# A minibinder against the helical surface of FlaR

The binder covered a mostly helical surface of the bacterial DNA topology modulation protein FlaR, where aromatic and aliphatic side chains lay among arginines. All structures and outcomes described here were predicted by computation, and none was checked by experiment.

Target sequence: MRRIVVIGIPGAGKSTFARKLGDQLDLPVHHLDRYFWNPGWKASSREVFNERLQELLKTDRWIVDGNYRRTIPLRLEYADTAILLDVPRRTAMRRVFKRIVTYRDGGRPDMAENCPERWFDRDFISYIWRYHRDVHPEVLEYLAEFESTGRTVVRLNGDRAAESWLATISGDRSAG

Starting binder: GPRTPADRRLARRLDRLEDRRNAASRAGAPPSEYMAILDEVLAAIEGNSGPVVEDFPARLAIMLREYPAGQAARRRQ

The binder's second helix lay against target R94, F97 and K98, and its third reached across F120, I125 and W129. Each design was compared with the parent, the best design up to that point. All edits were to the binder.

## Loops and the far end of helix 3

The first design was P30→W/E46→W/R75→H. P30 had rested against target K98 and V101, while E46 grazed R89 and R90, and R75 grazed D105 and G107. It came out behind in the prediction. No reliable pose emerged, so contacts could not explain the loss.

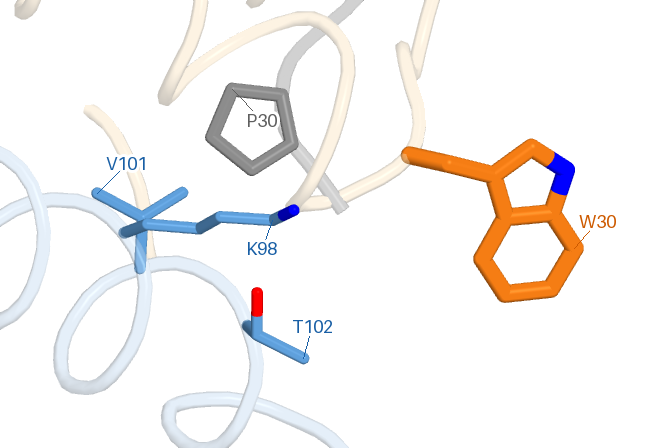
P30→W laid onto the parent's pose near target K98, V101 and T102, with the old side chain gray, the new orange and target residues blue. These views use one predicted model apiece and draw its polar contacts as dashes; a bond that most other predictions lack is treated as absent in the text.

In E46→Q/Y67→Q/Q71→Y, the marginal E46 changed along with Y67, which had touched target V101, and Q71, which had brushed D105. Predicted affinity was essentially unchanged, and the parent stayed. In a shifted pose, Q67 met target R104, and Y71 lay against Y103 and G106, hydrogen-bonding to the Y103 backbone. Binder L42 lost R90 and M93, perhaps offsetting those gains.

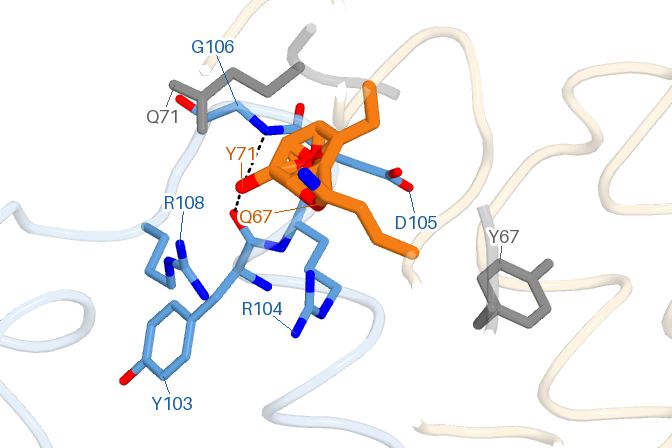
Q71→Y and Y67→Q near target Y103, R104 and G106, with the old binder laid onto the new pose.

P30→R/L64→I/Q71→Y revisited two positions and altered L64, which had contacted target F97, I100 and F120 and made a backbone hydrogen bond to R104. The set was predicted to be tolerated, with no gain, and was not kept. I64 held F97 and I100 and reached I125, suggesting that a similar-sized aliphatic group could serve. Y71 met target D105; R30 made no lasting contact, but binder P31 took over at V101.

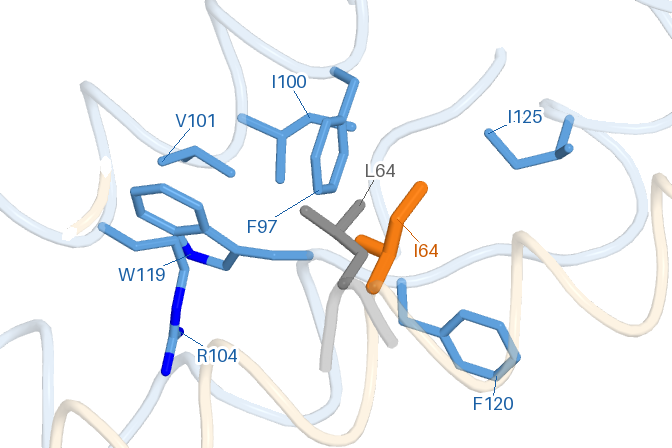
L64→I among target F97, I100, F120 and I125.

## The surface around target W129

Next came L42→Y/P57→G/P68→L. L42 had sat among target R90, M93, R94 and W129, and P57 against I125, S126 and W129; P68 had no regular partner. The design underperformed in silico and could not be placed with confidence. Tyrosine may have crowded its site, or glycine removed useful packing, but neither was tested alone.

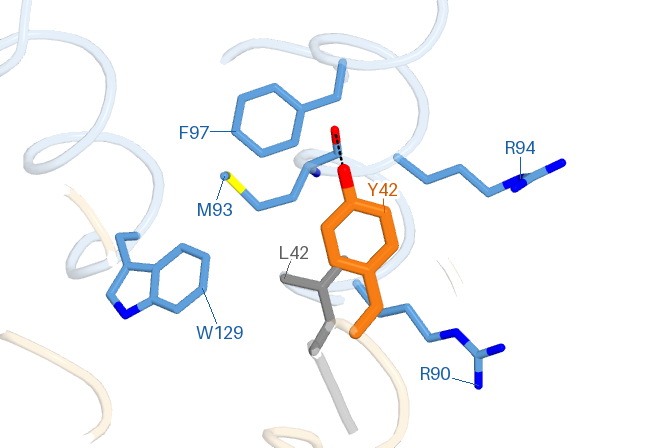
L42→Y beside target R90, M93, R94 and W129.

S49→D/P57→F/A61→P changed the same proline, a loop serine without a steady partner, and an alanine that had touched target D121. Predicted affinity increased greatly, and this became the parent. F57 covered the same residues as the proline, P61 added target F120 and I125, and D49 formed a salt bridge with R133 and a backbone hydrogen bond to R130. The backbone of binder N48 also bonded to W129. Broader nonpolar contact and charge pairing plausibly both helped, though their shares were unresolved.

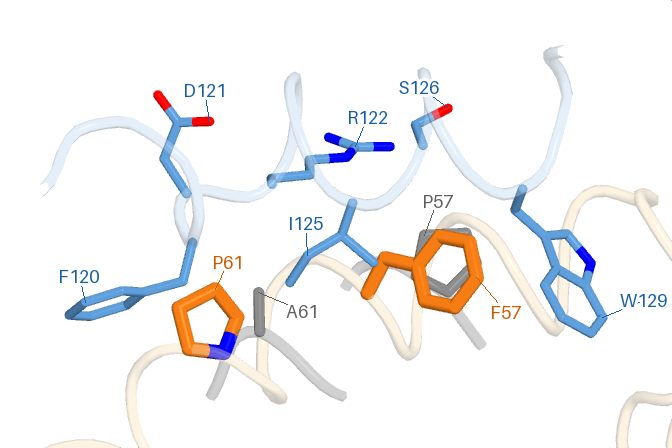
P57→F and A61→P against target F120, D121, I125 and W129.

## The middle of helix 3

In E46→T/L60→Y/A72→Q, the old leucine had spanned target F97 and I125, E46 had skimmed R90 and W129, and A72 had been free. The combination was computed to be strongly unfavorable. The binder adopted a different pose, with Y60 disengaged and Q72 on target D121. A bulky phenol probably did not fit where leucine had.

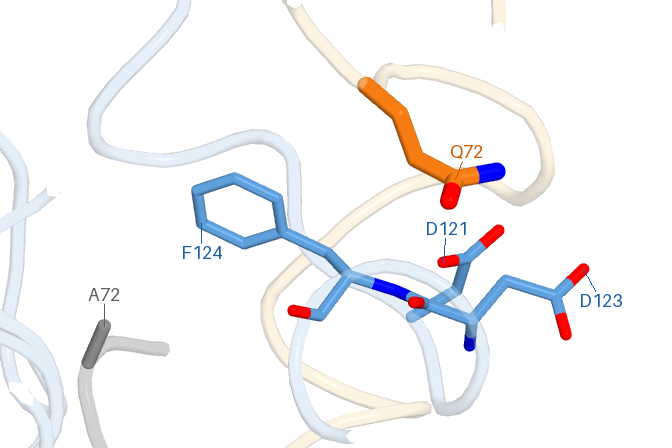
A72→Q near target D121, D123 and F124, with the old binder laid onto the new pose.

A58→E/L60→R/L64→V replaced that leucine again, along with A58, which had touched target R122, and L64, which had touched F97 and I100. It came out far behind in the prediction. The pose shifted: E58 paired with target R130, but R60 found no stable partner and V64 moved to R122 and I125. The salt bridge apparently could not repay the lost packing around F97.

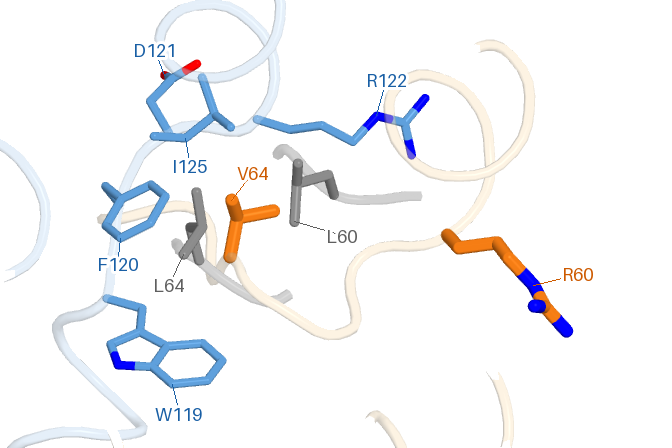
L64→V and L60→R near target F120, R122 and I125, with the old binder laid onto the new pose.

E46→R/F57→M/L60→F altered the loop glutamate and the side chains covering target W129, I125 and F97. Predicted affinity decreased sharply, and no dependable pose was found. Every replacement of L60 had been larger than leucine, hinting at limited room, although losing the F57 ring or adding positive charge near target arginines could also have mattered.

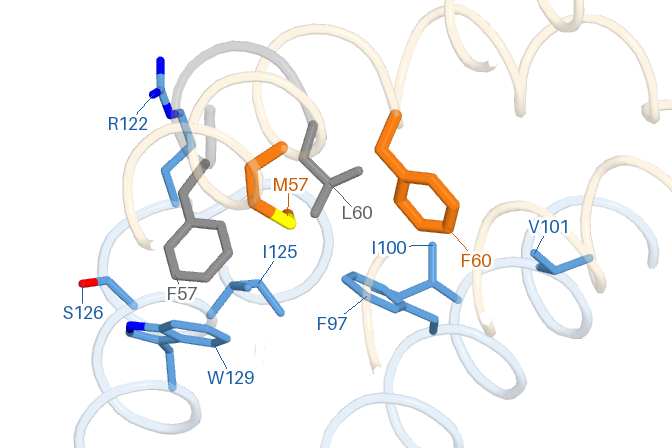
F57→M and L60→F beside target F97, I125 and W129.

Before N48→D/A58→H/P68→F, the N48 backbone had bonded to target W129, A58 had met R122, and P68 had settled against R104. The design was computed to be unfavorable. Yet D48 kept the backbone bond, H58 hydrogen-bonded to R122, and F68 reached I100 and P116. These contacts did not explain the decline.

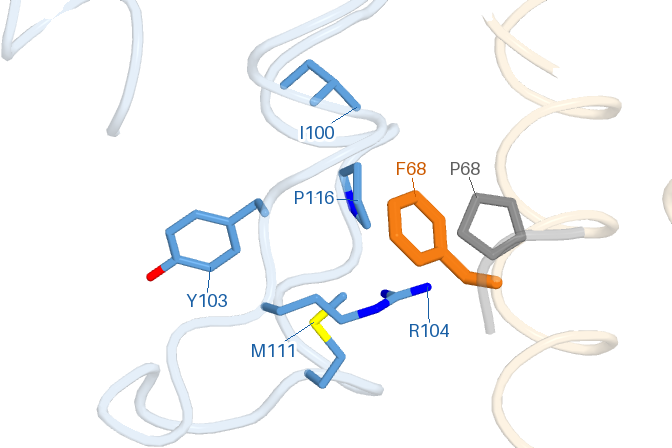
P68→F near target I100, R104 and P116, with the old binder laid onto the new pose.

## Both helices along target F97 and V101

L38→V/A58→L/P68→G changed residues that had lain against target F97, R122 and R104, respectively. It was predicted to be severely damaging. In a shifted pose, V38 touched V101 instead of F97, L58 and G68 made only glancing contact, and binder D49 lost its salt bridge. Valine may have been too short for F97, and glycine may have loosened the helix.

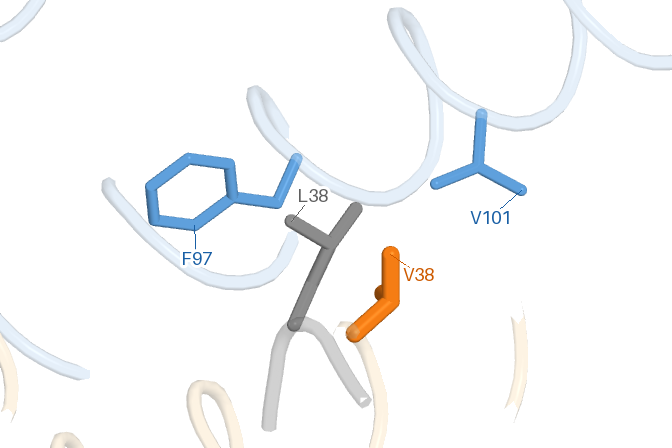
L38→V beside target F97 and V101.

In A43→V/I45→A/P68→L, the original alanine had grazed target R90, I45 had leaned on W129, and P68 on R104. This design outperformed the parent in silico and replaced it. V43 and A45 kept the old contacts, while L68 reached target I100, V101 and F120. Binder P31 and Y34 also gained V101, and V53 gained W129. Leucine's fit to the nonpolar patch was a plausible cause, but it was not isolated, and the same edit had appeared in a losing design with L42→Y/P57→G.

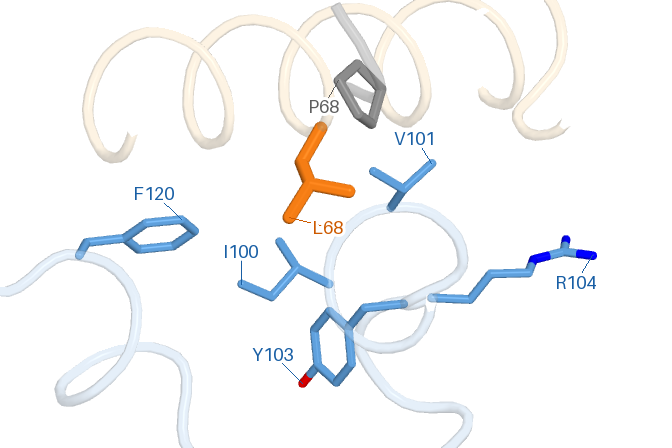
P68→L among target I100, V101, R104 and F120.

D39→I/E54→N/R65→Q removed charges from the new parent: D39 had formed a salt bridge with target R94, E54 another with R130, and R65 had rested on F120. Predicted affinity decreased steeply. The pose moved, I39 met F97, N54 hydrogen-bonded to R130, and Q65 disengaged. Losing the acidic partners of the target's arginines was a likely contributor.

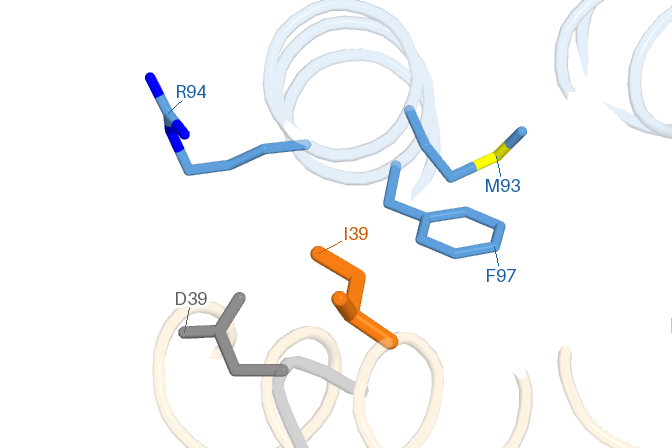
D39→I near target M93, R94 and F97.

L38→A/F57→L/R65→L edited the partners of target aromatics: L38 had touched F97, F57 had touched W129 and I125, and R65 had touched F120. It underperformed by a wide margin in silico. A38 lost contact and L57 retained only W129, although L65 reached I100 and F120. New polar contacts elsewhere seemingly did not compensate for the smaller side chains at 38 and 57.

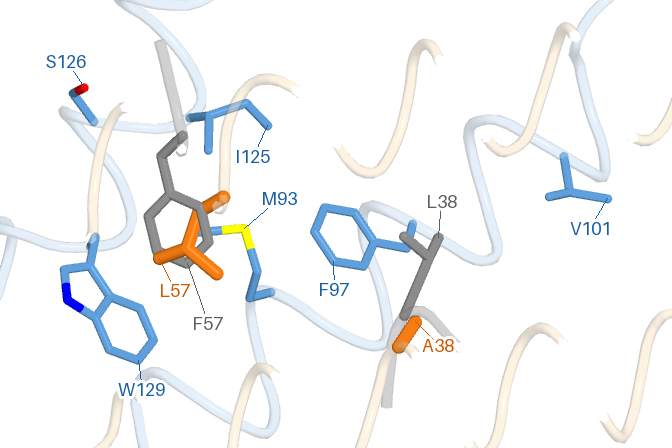
F57→L and L38→A beside target F97, I125 and W129.

Three leucines changed in L38→E/L42→M/L68→I. L38 had contacted target F97, L42 the stretch from R90 to F97, and L68 the I100, V101 and F120 patch. The result was computed to be highly unfavorable. E38 still lay on F97, M42 exchanged R94 for W129, and I68 lost V101. Pressing a carboxylate against a nonpolar ring probably carried a desolvation cost.

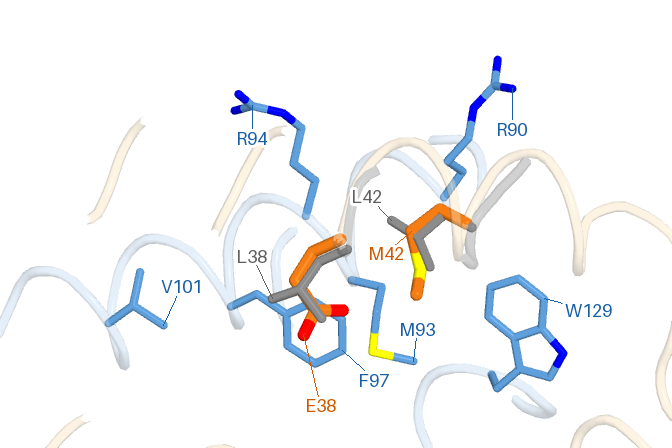
L42→M and L38→E near target M93, R94, F97 and W129.

For M35→L/A58→E/P61→A, the methionine had spanned target R94, F97, K98 and V101, A58 had skimmed R122 and S126, and P61 had covered F120 and I125. The design came out behind in the prediction. L35 lost R94, E58 lay against R122, and A61 touched only D121, as at the start. Reduced packing at 35 and 61 may have explained the loss.

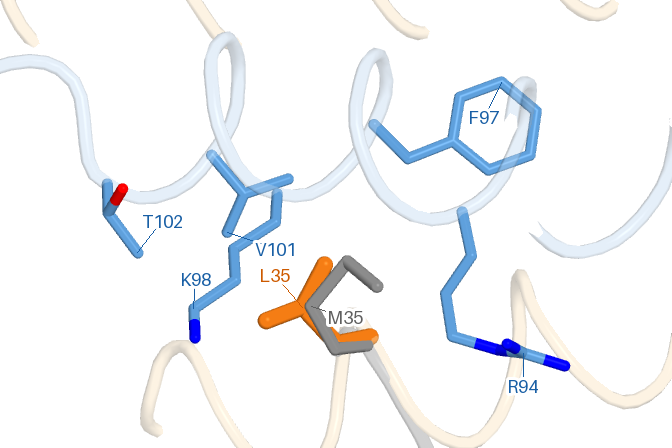
M35→L beside target R94, F97, K98 and V101.

## The whole interface

The best design combined S49→D/P57→F/A61→P with A43→V/I45→A/P68→L. It came out far ahead of the start in the prediction, with a confidently modelled interface.

Final binder: GPRTPADRRLARRLDRLEDRRNAASRAGAPPSEYMAILDEVLVAAEGNDGPVVEDFFARLPIMLREYLAGQAARRRQ

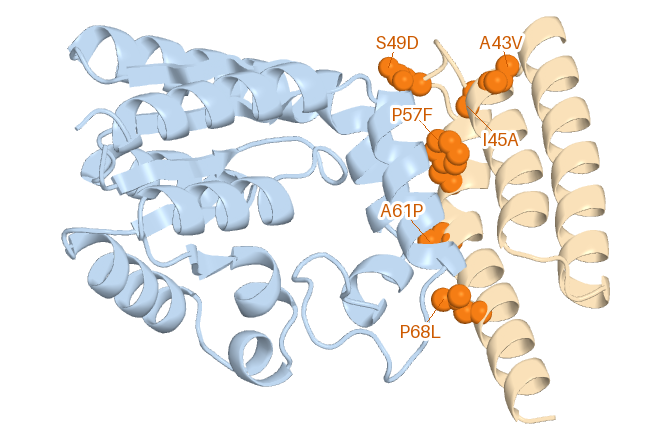
The final complex, with the target pale blue, the binder pale orange and side chains that differ from the start as orange spheres.

The predictions favored a closely fitted nonpolar center, although grouped edits left each position's role an inference. On binder helix 2, this meant a long, flexible methionine at 35 and leucines at 38 and 42 around target F97. On helix 3, it meant an aromatic ring at 57 against target I125 and W129, proline at 61 against F120 and I125, and leucine-sized groups at 60, 64 and 68 across F97, I100 and V101. Around that center, they favored acidic residues at 39, 49 and 54, which in the final model paired with target R94, R89 and R130, respectively.

The changes to avoid, by the same predictions, were shrinking or charging position 38, enlarging 60, replacing L42 or F57, and neutralizing the salt-bridging acids. No design with a residue larger than alanine at 58 came out ahead, and added contacts at the rim brought no predicted benefit when central packing was lost.